User: What surface of the target does this antibody Fv cover?

Model: The target is the bacterial ribonuclease VapC, and the binder covers an exposed loop and a neighbouring helical stretch near its C-terminus. All structures and outcomes here come from computational predictions of the interface, not from measurements.

User: Here are the sequences, numbered sequentially along each chain.

Target: MKHLLDTHVAVWWLTDDRRLTRAHARVLERAERSGTPVGLSAISLWEIAKLVERRRIELDQTIDESLAELEAHPGFAVLPLSARIAVESTRLGARFPSDPVDQIIAATARCHALTLLTVDERIIESGAVAVG

Starting binder: VH: EVQLQESGPSLVKPSQTLSLTCSVTGDSVSSNGWSWIRKFPGNKLEYMGYIKEDGSTSYHPSLKSRISITRDTSKNQYYLQLNSVTTEDTATYYCASQYKMVWGAGTTVTVSS VL: DIVLTQSPATLSVTPGDSVSLSCRASQSVDTFLHWYQQKSHESPRLLIKYANQLNSGIPSRFSGSGSGTDFTLSINSVETEDFGMYFCQQSKDAPLTFGGGTKLEIK

Modelled complex:
Amino acid sequence: MKHLLDTHVAVWWLTDDRRLTRAHARVLERAERSGTPVGLSAISLWEIAKLVERRRIELDQTIDESLAELEAHPGFAVLPLSARIAVESTRLGARFPSDPVDQIIAATARCHALTLLTVDERIIESGAVAVG
Amino acid sequence: EVQLQESGPSLVKPSQTLSLTCSVTGDSVSSNGWSWIRKFPGNKLEYMGYIKEDGSTSYHPSLKSRISITRDTSKNQYYLQLNSVTTEDTATYYCASQYKMVWGAGTTVTVSS
Amino acid sequence: DIVLTQSPATLSVTPGDSVSLSCRASQSVDTFLHWYQQKSHESPRLLIKYANQLNSGIPSRFSGSGSGTDFTLSINSVETEDFGMYFCQQSKDAPLTFGGGTKLEIK
Repeated sequence: MKHLLDTHVAVWWLTDDRRLTRAHARVLERAERSGTPVGLSAISLWEIAKLVERRRIELDQTIDESLAELEAHPGFAVLPLSARIAVESTRLGARFPSDPVDQIIAATARCHALTLLTVDERIIESGAVAVG
Repeated sequence: EVQLQESGPSLVKPSQTLSLTCSVTGDSVSSNGWSWIRKFPGNKLEYMGYIKEDGSTSYHPSLKSRISITRDTSKNQYYLQLNSVTTEDTATYYCASQYKMVWGAGTTVTVSS
Repeated sequence: DIVLTQSPATLSVTPGDSVSLSCRASQSVDTFLHWYQQKSHESPRLLIKYANQLNSGIPSRFSGSGSGTDFTLSINSVETEDFGMYFCQQSKDAPLTFGGGTKLEIK
């Protein structure tokens, strides 16, 4: 396992959204062909559910069915929050964005030595996590 | 591209309040973090504080009782207020983008009777 | 507060020389250390971010190294436009702090 998705990249991949970059799409296709799972923070499951609740995204299935499929899919490894990740989320530097979901996702990537797939310029510019 | 421009008085009397404005173009003041930094005579730099995108602030401990950093999203500006100034507050004041580390041109403020 | 100590305070060189400037932190700042150049009557210019990342538009003769407490800015073959002040700055912990600066001047 080499990569962790941020929530938006995960949604774009699941919904075949044009906003998924060609570079990220190629990484995801390569991981799928090699049988290497891609990491997803458990907090991203919660964030997806919130986006559906707020009508910010629409899915072809119920949110229950969609998240169950994500957890069961062999292409994903859902990574839980831990005490180590919680502490690490407070150590990302003074310039890291304030959003606690972003903090947990970045800390998950750091603790598992993963490259984060994101387009969020603030996370990229923070220097806190390897980005791809 | 983000651009920042400081404005305000060049002369303030001791015990008064220094008020500076930073006008931001090329980014939204509500979607980023914003800083005030000053350079004293003799080339010493001090990071005075910043305001984050969620509105939370962080101030240098030596200024904590006198400083306020606020923003106005409708004007795309953010502000420095420094109370009870002394001649030791004479400096060049810079606004800066927190995340992109881009600086304004600076404005020199003299505190003198 | 994290104290950054820069040395030397002044460095006199001839154009074409290669130089190294030091920044030492009083406690670990990991890689959250940045380098700025400031010429007279100008705002500071970001050279190196996060210890070793060259900022966009900065000539490749500039490089940074280090982590934790000891950091170095290197300039290979100094050019006449490189003379001025150099500051390090940490963003690990608030309050954010600067070093006292190194003046690079012509010999």

Each round modifies the template, the best design so far. Take heavy-chain S to V at position 31, Y to L at 50 and Y to S at 99. Do they reduce affinity?

Model: Yes, predicted affinity falls sharply. Heavy-chain Y99 in CDR-H3 rests against target R95, P97 and R122, while S31 and Y50 only graze the target. The variant has no reliable pose. Losing the broad ring at 99 is a plausible cause, but the changes are not separated.

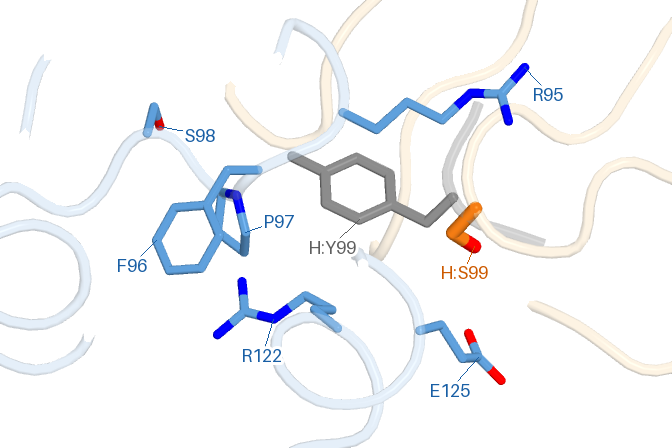
Heavy-chain Y to S at position 99 near target R95, P97 and R122, with the old side chain gray, the new one orange and target residues blue. Each close-up shows one of several predicted models, with close polar atoms joined by dashes; the description keeps to bonds found in a majority of the models.

User: Is binding preserved, improved or reduced by heavy-chain E to T at 53, Y to Q at 99 and M to D at 101?

Model: Greatly reduced, in the prediction. In the template, heavy-chain E53 forms a salt bridge with target R122 and a hydrogen bond to the S98 backbone, while Y99 and M101 flank target R95. One charge and two packing surfaces go at once, and no dependable pose emerges.

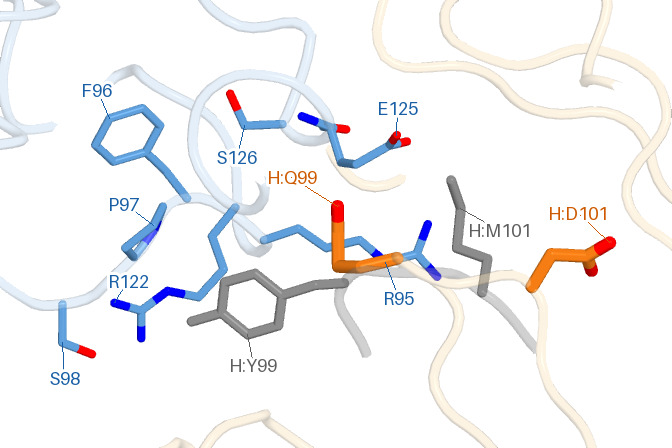
Heavy-chain Y to Q at 99 and M to D at 101, laid onto the earlier pose, near target R95, P97 and R122.

User: What is the effect of heavy-chain K to H at 100?

Model: Neutral, as modelled. The lysine's salt bridge with target E121 disappears, and histidine finds no lasting contact. That bridge seems dispensable, perhaps because exposed ion pairs gain little over being solvated. The template stays.

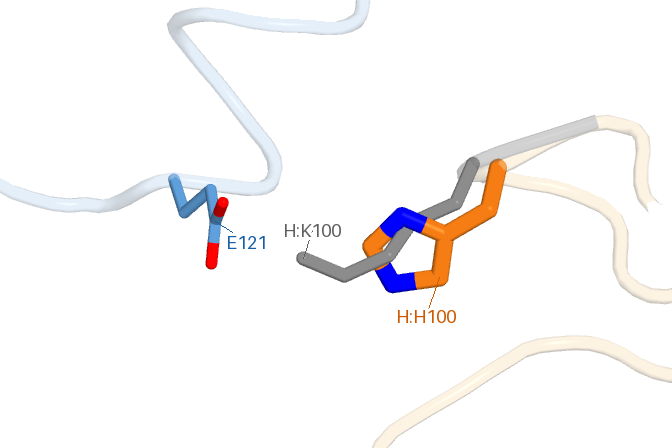
Heavy-chain K to H at 100 beside target E121.

User: Does heavy-chain K to D at 52 weaken binding?

Model: Yes, predicted binding is far weaker. This CDR-H2 lysine donates hydrogen bonds to the backbone of target A94 and F96. Aspartate is short and negative, so it probably cannot satisfy those carbonyls. This change alone leaves the pose uncertain.

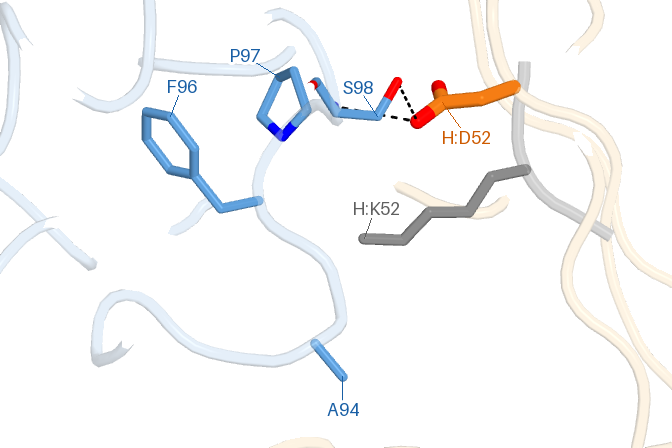
Heavy-chain K to D at 52 near target A94 and F96.

User: How does binding fare with heavy-chain K to Q at 52 and Y to F at 99, plus light-chain K to Y at 92?

Model: It is predicted to decline. Heavy-chain Q52 loses both backbone bonds and merely brushes target S98, while F99 keeps R95 and R122 but loses P97. Light-chain Y92 retains its backbone bond to target A94 and leans on R91. A new salt bridge from light-chain D30 to target R110 comes with weaker contact around S98 and E125. The result fits a need for lysine at heavy-chain 52, without isolating it.

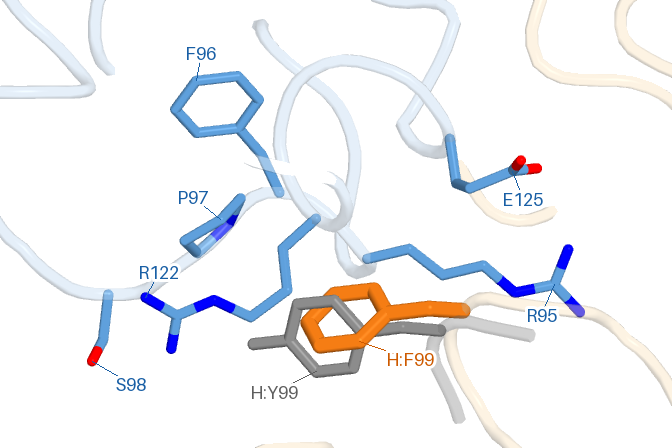
Heavy-chain Y to F at 99 near target R95, P97 and R122.

User: What is the effect of heavy-chain Y to F at 50 and E to A at 53, with light-chain S to Q at 91?

Model: Strongly negative, by prediction. Alanine cannot make heavy-chain E53's salt bridge, and glutamine adds bulk where light-chain S91 bonds to the target A94 backbone and sits against R95. Heavy-chain Y50 has little contact to lose. With no trustworthy pose, the cause stays open.

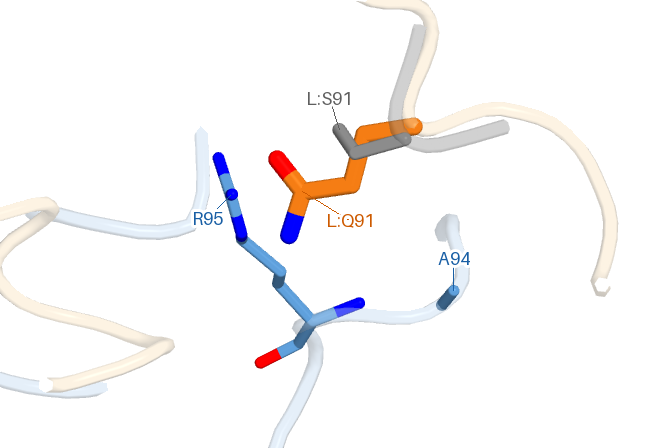
Light-chain S to Q at 91, laid onto the earlier pose, beside target A94 and R95.

User: Do heavy-chain Y to N at 50 and light-chain K to E at 92 lower affinity?

Model: Yes, computed affinity drops steeply, and the pose is unresolved. The old contacts hardly explain it: heavy-chain Y50 just skims target A94, and light-chain K92 binds it through backbone atoms that glutamate also has. The tyrosine may support nearby loops, or the charge reversal may matter.

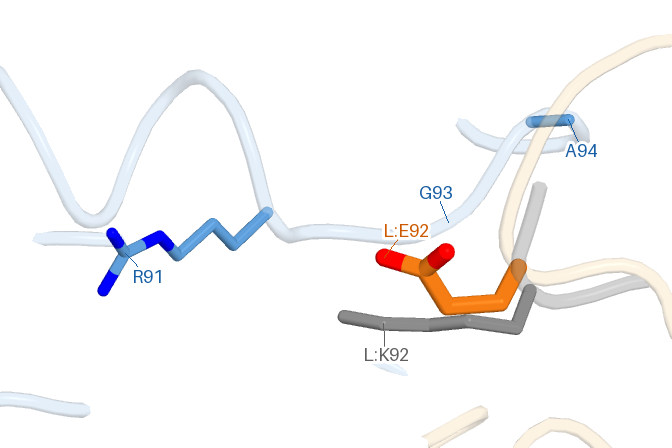
Light-chain K to E at 92 near target R91, G93 and A94.

User: Is binding kept, improved or reduced by heavy-chain Y to M at 99, with light-chain K to R at 49 and S to Q at 91?

Model: Reduced, the prediction says. Heavy-chain M99 bonds to target R95 through its backbone and touches E121, but gives up the tyrosine's packing. Light-chain R49 keeps the salt bridge to target E125, and Q91 keeps the serine's contacts, though light-chain Q89 loses its hydrogen bond to R95. Poorer enclosure of that arginine may be the cost.

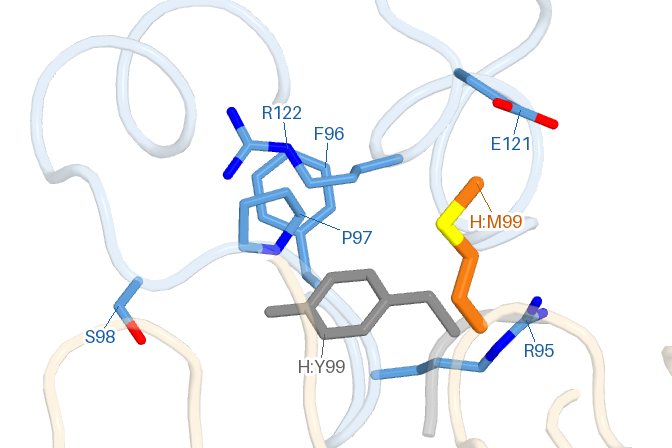
Heavy-chain Y to M at 99 near target R95, P97, E121 and R122.

User: What does heavy-chain Q to L at 98 do?

Model: Positive, as predicted, and this becomes the template. Like glutamine, leucine bonds to target R95 through its backbone and packs against it. Its nonpolar side chain may better suit the arginine's aliphatic stem. Heavy-chain E53 also gains a hydrogen bond to target S98.

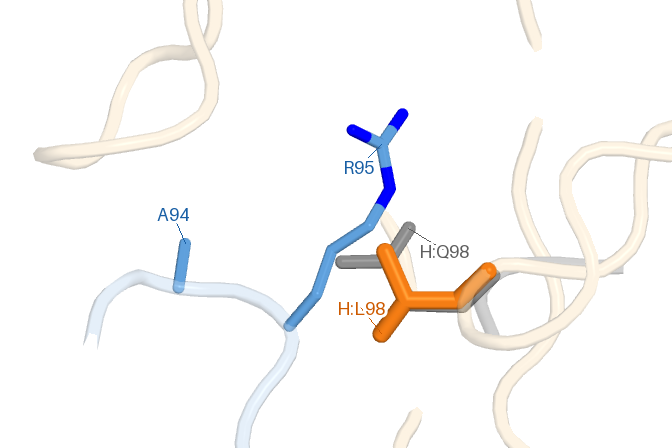
Heavy-chain Q to L at 98 beside target A94 and R95.

User: Do heavy-chain N to S at 32 and L to A at 98 reduce affinity?

Model: Yes, modelled affinity falls a long way. Neither residue at heavy-chain 32 holds a steady contact. A98 keeps the backbone bond but no longer packs against target R95, and contacts with P97 and S98 slip, despite new ones elsewhere to A94 and R95. Position 98 probably needs bulk, though two changes are involved.

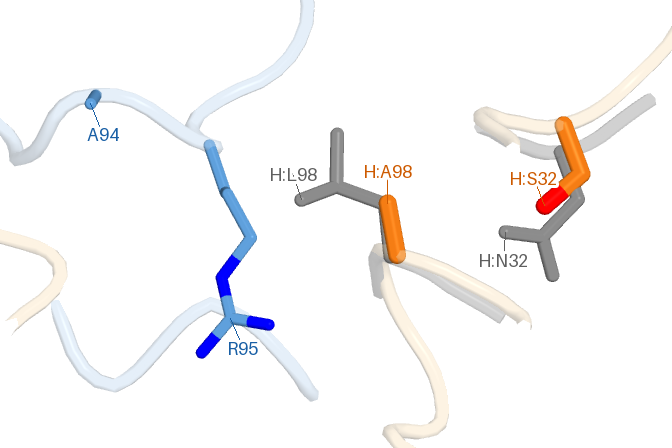
Heavy-chain L to A at 98 and N to S at 32, with target A94 and R95.

User: What happens to binding with heavy-chain K to H at 100 and light-chain Y to E at 50?

Model: Predicted binding improves, and both changes enter the template. Heavy-chain H100 trades the salt bridge for packing against target E121 and E125. Light-chain E50 gives up the tyrosine's backbone bonds to E125 and S126, stays against G127 and pairs with R95. Heavy-chain Y99 reaches target F96, while light-chain H34 and Q89 lose their bonds to R95. Histidine alone was neutral on an earlier template, so the gain may come from glutamate or from the combination.

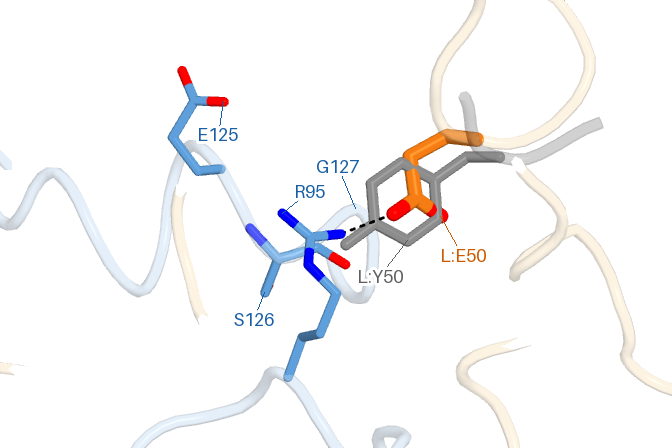
Light-chain Y to E at 50 near target R95, E125, S126 and G127.

User: What is the effect of heavy-chain S to L at 31, with light-chain F to S at 32 and L to Y at 96?

Model: Heavily negative in the prediction, with no convincing pose. In the template, light-chain F32 covers target L92, G93 and A128, a nonpolar patch that serine is probably too small to fill. Larger residues at heavy-chain 31, whose backbone now bonds to target R122, and light-chain 96, beside A94, could also crowd the interface.

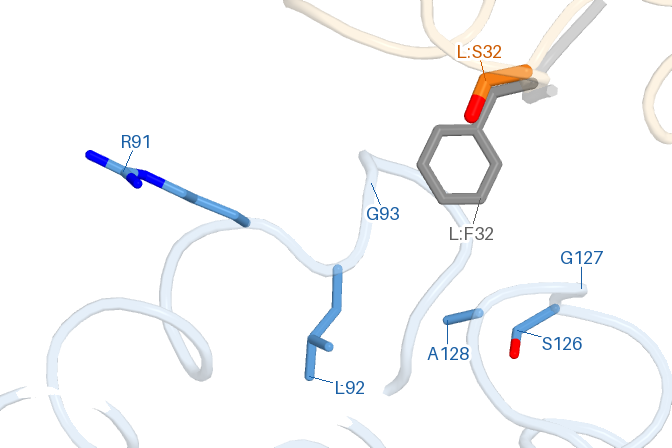
Light-chain F to S at 32, laid onto the earlier pose, near target L92, G93 and A128.

User: Do light-chain K to R at 49, E to I at 50 and N to D at 55 weaken binding?

Model: No, predicted affinity rises, and all three carry forward. Light-chain R49, a framework residue, maintains the salt bridge to target E125. I50 stays against G127 without the bridge to R95, so an acid is apparently not required there. Position 55 makes no stable contact before or after. Heavy-chain H100 gains a hydrogen bond to target E125 and packing on R122, which may help, but no single change can take the credit.

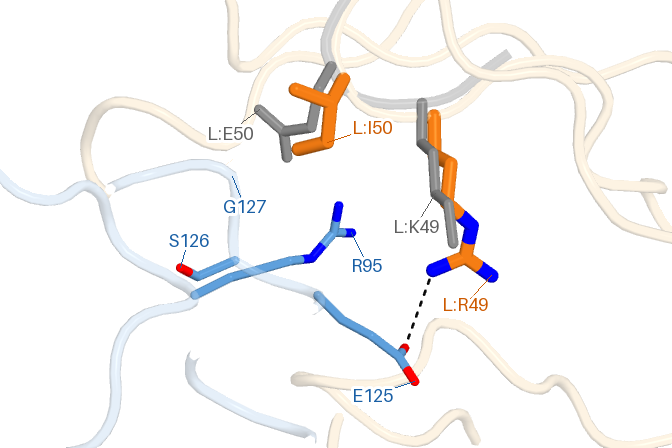
Light-chain E to I at 50 and K to R at 49 near target R95, E125 and G127.

User: Is binding preserved, improved or reduced by heavy-chain S to A at 31 and E to L at 53?

Model: Markedly reduced, as computed. Heavy-chain A31 makes a backbone bond to target R122, but L53 loses the salt bridge to R122 and both hydrogen bonds to S98. Heavy-chain D54 and Y99 also loosen their hold on the loop. A nonpolar side chain likely suits this polar spot poorly.

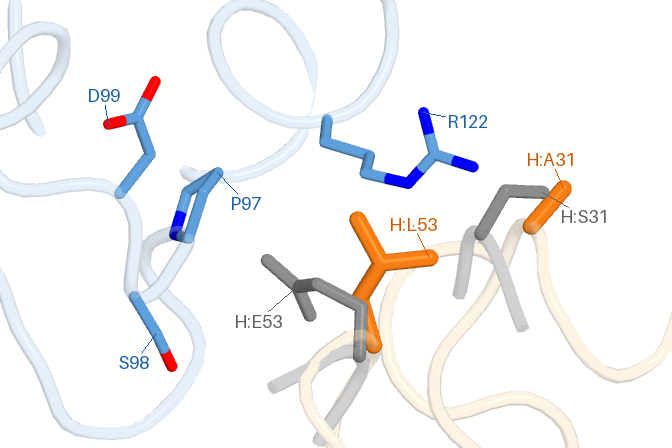
Heavy-chain E to L at 53 and S to A at 31 near target S98 and R122.

User: Which design comes out best overall?

Model: The one with heavy-chain L98 and H100 and light-chain R49, I50 and D55. It is predicted to bind far better than the start, with a confidently modelled interface.

Its sequence: VH: EVQLQESGPSLVKPSQTLSLTCSVTGDSVSSNGWSWIRKFPGNKLEYMGYIKEDGSTSYHPSLKSRISITRDTSKNQYYLQLNSVTTEDTATYYCASLYHMVWGAGTTVTVSS VL: DIVLTQSPATLSVTPGDSVSLSCRASQSVDTFLHWYQQKSHESPRLLIRIANQLDSGIPSRFSGSGSGTDFTLSINSVETEDFGMYFCQQSKDAPLTFGGGTKLEIK

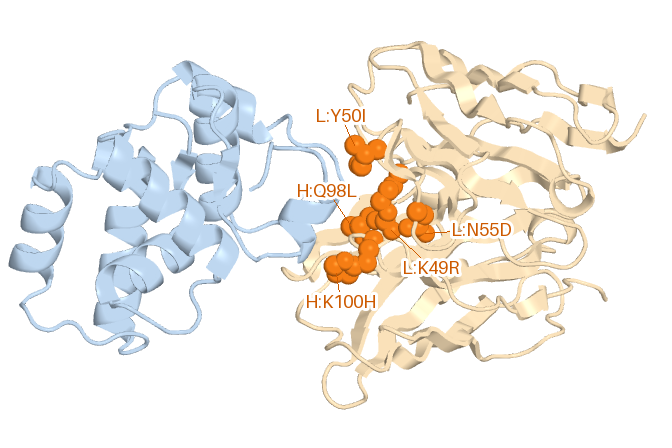
The whole final complex, with the target pale blue, the binder pale orange and side chains that differ from the start as orange spheres.

User: What does this target want from a binder?

Model: The predictions favor enclosing target R95, with leucine at heavy-chain 98, tyrosine at 99 and methionine at 101, plus hydrogen bonds from light-chain H34 and Q89. The loop's backbone pairs with heavy-chain K52 and the backbone of light-chain 91 and 92.

Around that core, they favor glutamate at heavy-chain 53 for target S98 and R122, an aromatic ring at light-chain 32 for the nonpolar patch, and a positive residue at light-chain 49 for E125. Heavy-chain 100 and light-chain 50 are more tolerant, with histidine and isoleucine in the best design.

The clearest thing to avoid is aspartate at heavy-chain 52. Shrinking heavy-chain 98, replacing heavy-chain Y50 or Y99, and removing the charge at heavy-chain 53 also look unfavorable, though that evidence comes from combined changes.